User: Which surface of this Dabb family protein from Rhodobacterales does my antibody Fv cover?

Target: MIKHVVLLDLPKNYDEEELFNIMLGIEDLIQTIPGFTKFEHGPNRDFEGMSKAHAYGFICHFADEDTSRQYIVDPGHKAMGQRLVEMCNGGVKGITVIDLDLVAQKSV

Starting Fv: VH: QVQLVQSGAEVKKPGSSVKVSCKASGYDDPYYLMSWVRQAPGQGLEWMGRIYLADGDTNYAQKFQGRVTITADKSTSTAYMELSSLRSEDTAVYYCARGKVFLNYISYFEYWGQGTTVTVSS VL: QSVLTQPPSASGTPGQRVTISCSGSSSNIGRNDVNWYQQLPGTAPKLLIYDNNERARGVPDRFSGSKSGTSASLAISGLQSEDEADYYCAAWDSSTGDYVFGGGIKLTVL

Folding the sequences together gives this model.
């Protein structure tokens, strides 16, 4: 199972409606990419003050590596990704991508 | 590891075309891009364009738009660069280079072909 | 003229530290990571430094990169005769959609 974690460095006055529409566009890919099982997003609360400049993030839940590879080439992902690049401080430098390959999981 | 092996040297007349090939050996991963970079004698490096192997999408440097065509054959792991309407100024070594891409942004080129010398002379 | 500006040449003696500069703009170096390529005479370029300051595989730690604003630097400590080569900075230019190189700098080891 792959968790595709994306952290965004957004300007203070970013267009909140545009960000929300981008999040909806990525969420819609659940319907078209088999193995894309869950999408979560929200503001970074930064409780410990260690988050650098990343004010917002999202998580795509992929069943396996093949799902992640399909997402990478998906036209919908590329279109939404380009809109994120245009929003972020520093363009592509404002986007941090982390692909976690889960080795352990504990549930409550 | 990936190795990039290019076709041999070419001698061409002005006004003709040249097509250079670049074959990747090793694991064929279509989620990388292939770029073409040239170097005229005594000159620096010049990016010409790239192809994203997964979907065949191309992007060309403004200088070469209309004269360059980059293609790929996924079944043979081979990319091609064709340059038309050749001039003496197109005499150069042509390199293929493979790198990672994020969306449409090129990061860096980790793997380079050995180069193909193209000489344009009358 | 190349989009990224490098001096045409530099020199040093064995054991010296040399610094090679690269100057760009807000649309390339100011926004995007800088990469460095080494080209030995008669050979293809090789990746030396990527993402401003990361050494490529097999590159000795005497090579280091840094970036500030729209400028970047490659430093070579403990200069050796085999470091005599051409060095190119490169970056993505977000305004043109081109990958751009510096003009190259010829390093001579005296």
């Amino acid at each position: 199972m792959i968790k595709h974690v994306v952290l965004l460095d957004l300007p203070k006055n970013y267009d909140e409606e545009e960000l929300f529409n981008i999040m909806l566009g990525i969420e819609d890919l659940i319907q078209t990419i088999p193995g894309f099982t869950k999408f979560e997003h929200g503001p970074n609360r930064d409780f410990e003050g260690m988050s650098k400049a990343h004010a917002y993030g999202f998580i795509c839940h992929f069943a396996d590596e093949d799902t992640s590879r399909q997402y990478i080439v998906d036209p919908g992902h590329k279109a939404m990704g380009q809109r994120l690049v245009e929003m972020c401080n520093g363009g592509v430098k404002g986007i941090t991508v982390i692909d976690l390959d889960l080795v352990a999981q504990k549930s409550v | 590891q990936v190795q990039l092996v290019q076709s041999g040297a070419e001698v061409k007349k002005p006004g003709s075309s040249v097509k250079v090939s670049c074959k990747a050996s090793g694991y064929d991963d279509p989620y990388y891009l292939m770029s073409w970079v040239r170097q005229a004698p005594g000159q620096g490096l010049e990016w010409m364009g790239r192809i994203y192997l997964a979907d065949g999408d191309t992007n060309y440097a403004q200088k070469f738009q209309g004269r360059v065509t980059i293609t790929a054959d996924k079944s043979t792991s081979t990319a091609y660069m064709e340059l038309s309407s050749l001039r003496s100024e197109d005499t150069a070594v042509y390199y293929c280079a493979r790198g990672k891409v994020f969306l449409n942004y090129i990061s860096y080129f980790e793997y380079w072909g050995q180069g193909t010398t193209v000489t344009v002379s009358s | 003229q190349s989009v990224l500006t490098q001096p045409p040449s530099a020199s040093g003696t064995p054991g010296q530290r040399v610094t090679i500069s690269c100057s760009g703009s807000s649309s390339n170096i100011g926004r995007n990571d800088v990469n460095w390529y080494q080209q030995l005479p008669g050979t293809a370029p090789k990746l030396l430094i990527y993402d401003n300051n990361e050494r490529a595989r097999g590159v000795p730690d005497r090579f280091s990169g840094s970036k500030s604003g729209t400028s970047a630097s490659l430093a070579i400590s403990g200069l050796q005769s085999e470091d005599e080569a051409d060095y190119y900075c490169a970056a993505w230019d977000s305004s043109t959609g081109d990958y751009v190189f510096g003009g190259g700098i010829k390093l001579t080891v005296l």

Advisor: It covers a mostly helical surface running from Arg69 to Lys93, plus the strand residues Ile95 and Val97. All structures and binding effects here are computed from models, not measured. Numbering is sequential along each chain; antibody residues are marked heavy or light, and unmarked residues are the target's.

User: What does heavy Leu103Ser + light Asn32Glu do?

Advisor: The leucine rests against Gly81, and the asparagine grazes Val92. This candidate is expected to reduce affinity sharply relative to the parent, meaning the best design so far. No reliable pose emerges. Serine may be too small and polar to cover the surface that glycine leaves open, though either substitution could be responsible.

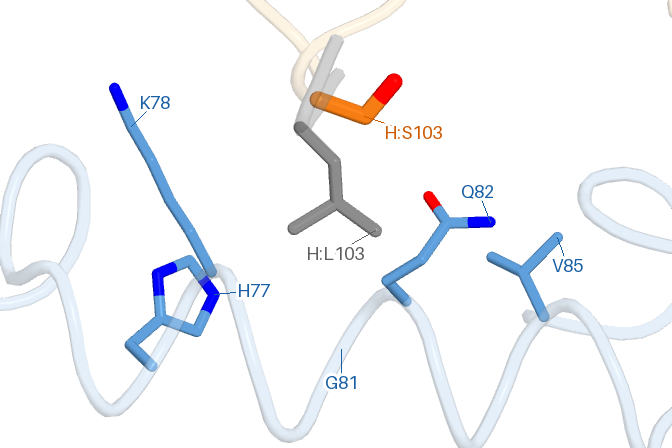
Heavy Leu103Ser is overlaid on the parent's pose near Gly81, with the old side chain gray, the new one orange and target residues blue. Each close-up shows one of several predicted models, with close polar atoms joined by dashes; only those that persist from model to model count as bonds in the text.

User: And heavy Asp29Glu + light Asp33Phe?

Advisor: These aspartates form salt bridges with Arg69 and Lys93, respectively. Predicted affinity falls steeply, and the Fv cannot be placed with confidence. Disturbing either charge pair might contribute, as might the bulky ring.

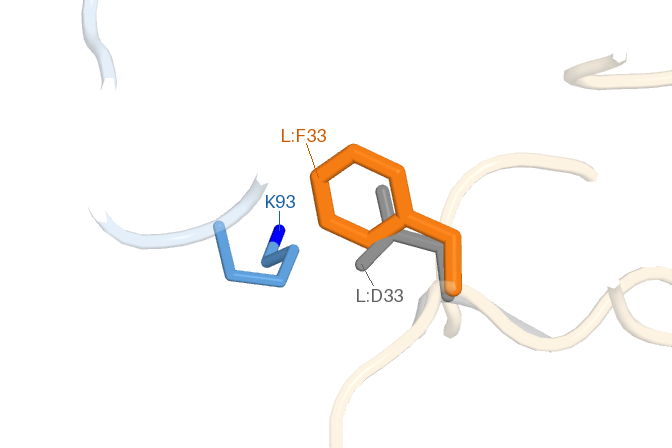
Light Asp33Phe is shown beside Lys93, using the parent's pose.

User: What about heavy Tyr31Glu + heavy Tyr52Val?

Advisor: The first tyrosine lies against Arg69 and Val73, the second against Val73 and Lys78. Affinity is expected to stay about the same, so the parent is kept. Neither replacement holds a steady contact, while heavy Asp55 gains one with Val73. Both rings appear dispensable here.

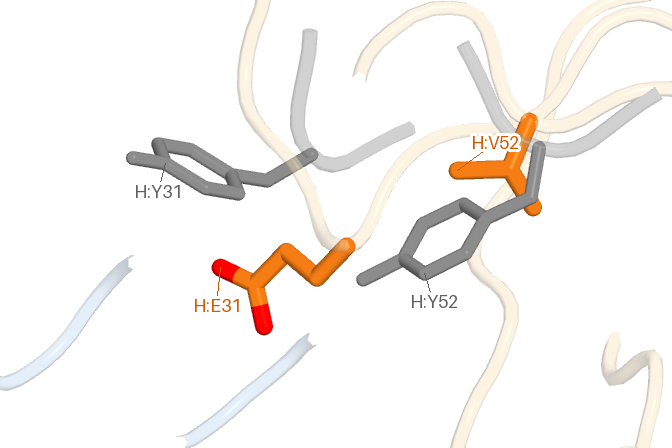
Heavy Tyr31Glu + heavy Tyr52Val appears in the new pose, with no target residue close enough to draw.

User: How does heavy Tyr105Leu + light Asp33Glu fare?

Advisor: The tyrosine hydrogen-bonds to Gln82 and covers Val85 and Val92; the aspartate pairs with Lys93. A large reduction in affinity is expected, with no dependable pose. Since glutamate preserves the charge, losing the tyrosine's ring and hydroxyl is a plausible cause.

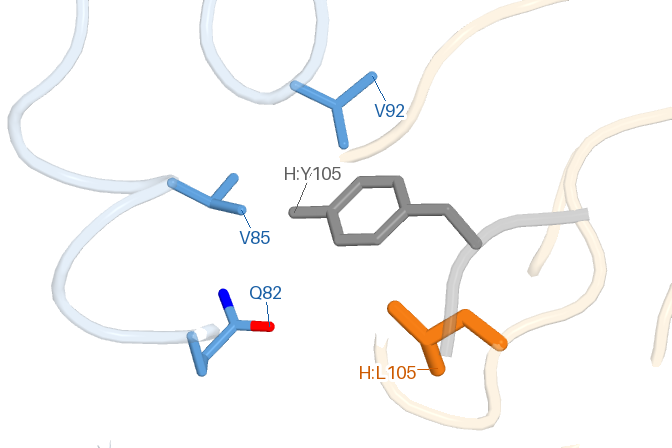
Heavy Tyr105Leu is shown with Gln82, Val85 and Val92.

User: And heavy Leu103Asn + light Arg31Tyr?

Advisor: The leucine covers Gly81, while the arginine only brushes Gly90 and Lys93. Together the substitutions are expected to reduce affinity greatly. The pose is unresolved, but a polar amide may be a poor stand-in for leucine's hydrocarbon.

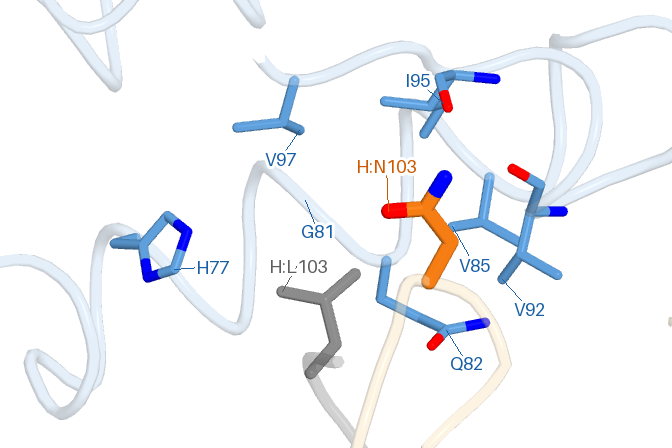
Heavy Leu103Asn is laid onto the parent's pose near His77, Gly81 and Val85.

User: What happens with heavy Pro30Phe + heavy Tyr52Leu?

Advisor: The proline has no lasting contact, and the tyrosine touches Val73 and Lys78. This pair is expected to enhance affinity, and the candidate becomes the parent. Phenylalanine settles against Arg69, Ile72 and Val73, while leucine makes no steady contact. Heavy Asp28 also gains a salt bridge to Arg69, and heavy Tyr31 a hydrogen bond to Glu65. The new ring's nonpolar packing probably helps.

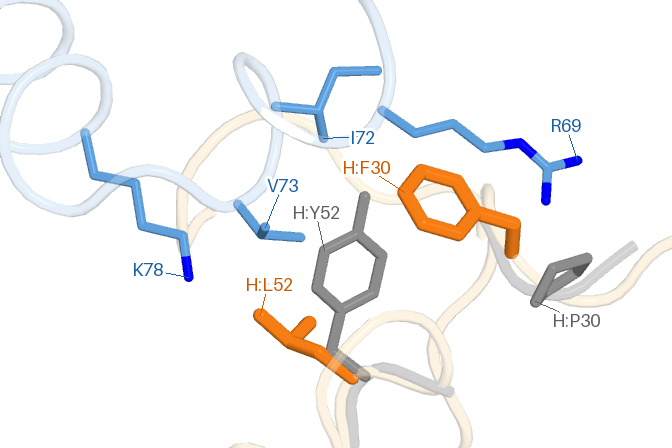
Heavy Pro30Phe + heavy Tyr52Leu appears in the new pose with Arg69, Ile72, Val73 and Lys78.

User: From there, what about heavy Asp28Arg + heavy Tyr105Arg?

Advisor: The aspartate pairs with Arg69 but sits near the like-charged Glu65; the tyrosine still meets Gln82, Val85 and Val92. Expected affinity drops far below the parent's, and no convincing pose forms. One arginine could repel Arg69, and the other would bring charge onto two valines.

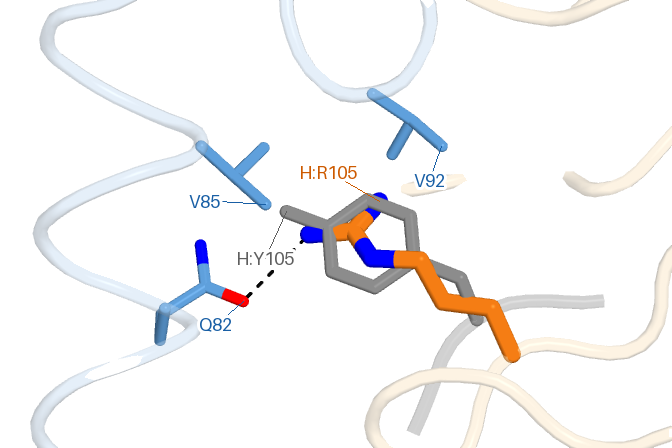
Heavy Tyr105Arg is drawn beside Gln82, Val85 and Val92.

User: And heavy Asn104Tyr + heavy Tyr105Trp?

Advisor: The asparagine has no steady partner, whereas the tyrosine engages Gln82 and both valines. This candidate is expected to reduce affinity severely. Its placement is uncertain; two enlarged neighbors may crowd the heavy CDR3 loop.

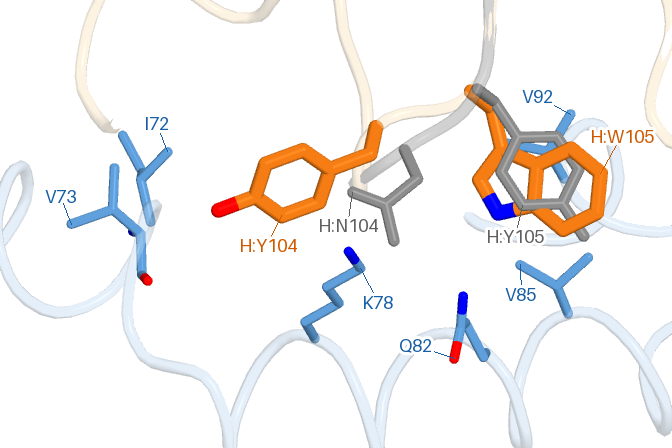
Heavy Asn104Tyr + heavy Tyr105Trp is shown with residues including Lys78, Gln82, Val85 and Val92.

User: What does heavy Phe30Gly + heavy Phe102His do?

Advisor: The first ring covers Arg69, Ile72 and Val73, and the second Val92, Ile95 and Val97. A major loss of affinity is predicted, without a trustworthy pose. Glycine removes one ring and histidine makes the other polar, probably weakening both hydrophobic contacts.

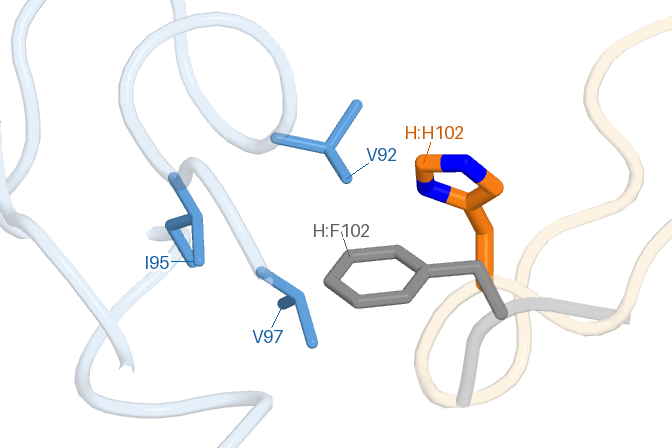
Heavy Phe102His is shown with Val92, Ile95 and Val97.

User: And heavy Tyr31Val + heavy Phe102Leu?

Advisor: The tyrosine bonds to Glu65 and touches Ile72; the phenylalanine sits on Val92, Ile95 and Val97. These substitutions are expected to reduce affinity sharply, and no clear pose results. Because heavy position 31 tolerates glutamate in an earlier candidate, suspicion falls on leucine failing to fill the phenylalanine's place.

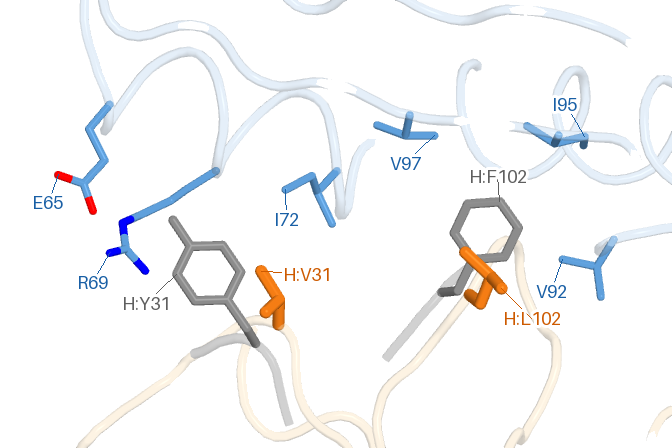
Heavy Tyr31Val + heavy Phe102Leu appears with Glu65, Arg69, Ile72, Val92, Ile95 and Val97.

User: How about heavy Leu52Asp + light Asn32Asp?

Advisor: Neither residue holds a steady contact in the parent. The pair is expected to enhance affinity greatly, and both substitutions carry forward. Heavy Asp52 forms a salt bridge with Lys78, and light Asp32 skims Val92. Heavy Tyr32 gains Ile72 and Val73, and heavy Ala54 gains Val73, while heavy Tyr31 leaves Glu65 and Ile72, and light Asp33 loses its packing against Lys93. Added negative charge may suit this lysine-bearing surface, though neither substitution is tested alone.

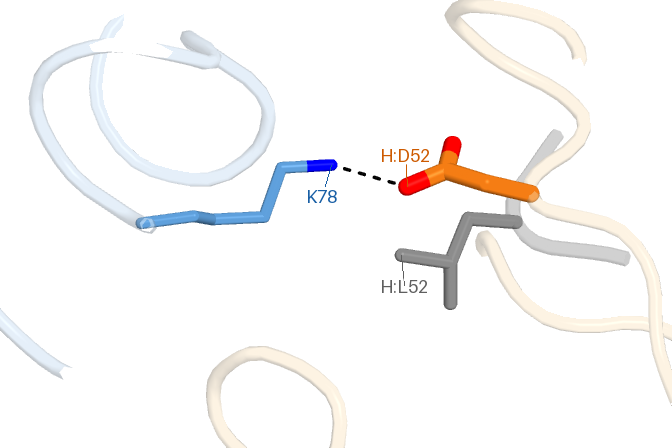
Heavy Leu52Asp is shown in the new pose beside Lys78.

User: What about heavy Asp52Leu + heavy Ser107Leu?

Advisor: The aspartate holds that bridge to Lys78; the serine has no regular partner. This candidate is expected to enhance affinity and takes over as parent. Heavy Leu52 only grazes Lys78, as heavy Leu107 does Val92. Heavy Tyr31 now touches Ile72 and hydrogen-bonds to Lys78, heavy Asp55 reaches Val73, and heavy Tyr32 and heavy Ala54 lose their recent contacts. The leucines' own contacts do not explain the gain; rearrangement nearby might.

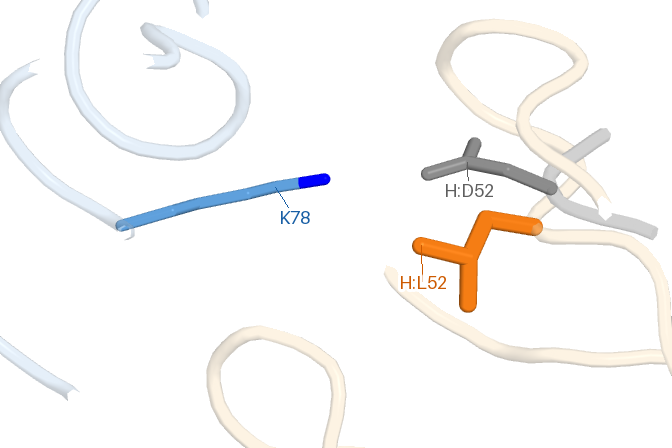
Heavy Asp52Leu is shown in the new pose beside Lys78.

User: And heavy Tyr31Asn + light Asp33Pro?

Advisor: The tyrosine contacts Ile72, Val73 and Lys78, and the aspartate leans on Lys93. Predicted affinity is essentially unchanged, so the parent stays. Asparagine just reaches Ile72, proline rests on Val92, and light Arg31 gains a backbone-to-backbone hydrogen bond with Gly91. These gains may offset the losses.

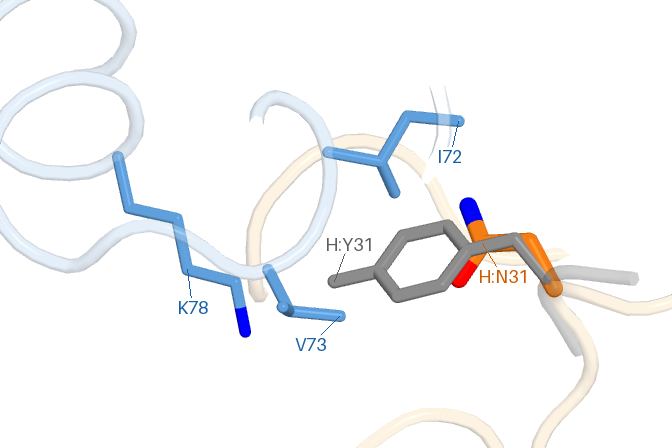
Heavy Tyr31Asn is drawn with Ile72, Val73 and Lys78.

User: What follows from heavy Phe30Thr + heavy Leu103Gly?

Advisor: The phenylalanine spans Arg69, Ile72 and Val73, and the leucine His77 and Gly81. Shrinking both is expected to reduce affinity drastically. No credible pose remains, plausibly because two patches lose their nonpolar cover.

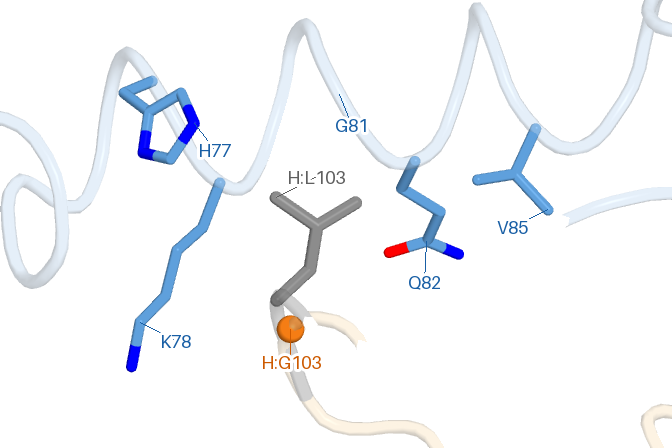
Heavy Leu103Gly is overlaid on the parent's pose near His77, Lys78 and Gly81.

User: And heavy Phe30Val + heavy Tyr31Phe?

Advisor: Both original rings touch Ile72 and Val73; the first also meets Arg69, and the second bonds to Lys78. Reduced affinity is expected. Valine scarcely reaches Arg69, the new phenylalanine lies against Arg69 and Ile72, and heavy Asp55 loses Val73. Poorer coverage of Val73 and the missing hydroxyl may both matter.

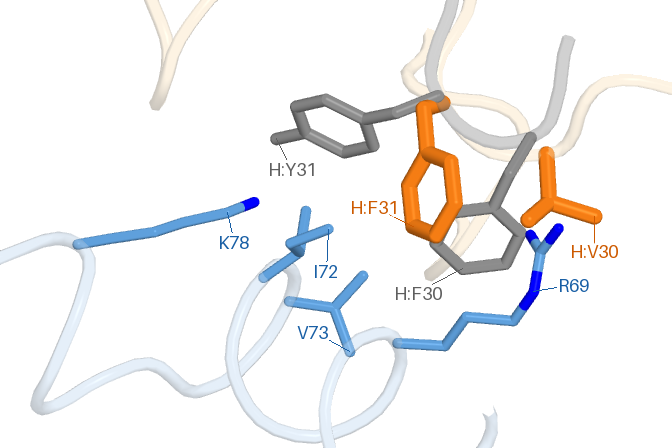
Heavy Phe30Val + heavy Tyr31Phe appears with Arg69, Ile72, Val73 and Lys78.

User: How does heavy Tyr31Trp + heavy Leu103Ile fare?

Advisor: The tyrosine engages Ile72, Val73 and Lys78, and the leucine His77 and Gly81. The combination is expected to reduce affinity greatly. Tryptophan sits against Arg69 and Ile72, and isoleucine against Lys78 and Gly81. Heavy Asp28 gains a bridge to Arg69 and heavy Phe102 touches Val85, but heavy Asn104 loses its hydrogen bond to Lys78. Depriving that lysine of two hydrogen bonds may outweigh the additions.

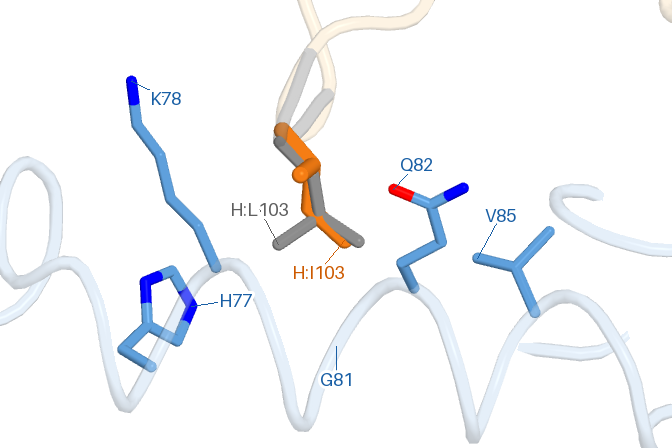
Heavy Leu103Ile is shown with His77, Lys78, Gly81, Gln82 and Val85.

User: Which candidate ranks highest overall?

Advisor: The one carrying heavy Pro30Phe + heavy Tyr52Leu + heavy Ser107Leu + light Asn32Asp, a combination expected to enhance affinity greatly over the start.

Its sequence: VH: QVQLVQSGAEVKKPGSSVKVSCKASGYDDFYYLMSWVRQAPGQGLEWMGRILLADGDTNYAQKFQGRVTITADKSTSTAYMELSSLRSEDTAVYYCARGKVFLNYILYFEYWGQGTTVTVSS VL: QSVLTQPPSASGTPGQRVTISCSGSSSNIGRDDVNWYQQLPGTAPKLLIYDNNERARGVPDRFSGSKSGTSASLAISGLQSEDEADYYCAAWDSSTGDYVFGGGIKLTVL

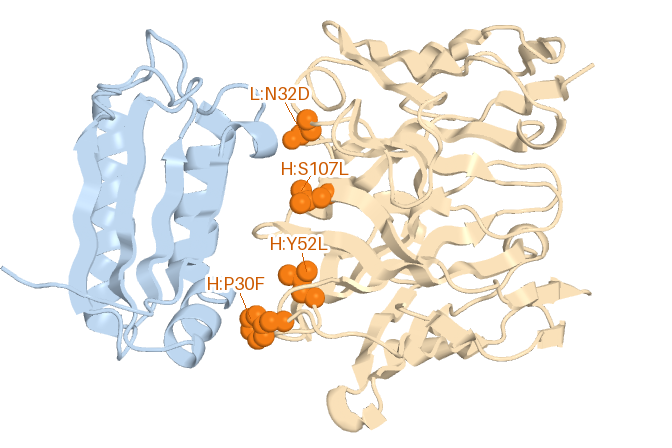
The whole complex shows the target in pale blue and the Fv in pale orange, with side chains that differ from the start as orange spheres.

User: What does this target want from a binder?

Advisor: The predictions favor broad nonpolar coverage: heavy Phe30 on Arg69, Ile72 and Val73; heavy Phe102 on Val92, Ile95 and Val97; heavy Leu103 over His77 and Gly81; and heavy Tyr105 across Gln82, Val85 and Val92. They also favor polar partners for Lys78, here a salt bridge from heavy Asp55 and hydrogen bonds from heavy Tyr31 and heavy Asn104.

Heavy positions 31 and 52 and light position 33 accept some variety. The predictions argue against smaller or more polar residues at heavy positions 30, 102 and 103, and against replacing heavy Tyr105. Even conservative changes at heavy positions 102, 103 and 105 accompany large predicted losses, although paired substitutions leave each position's share uncertain.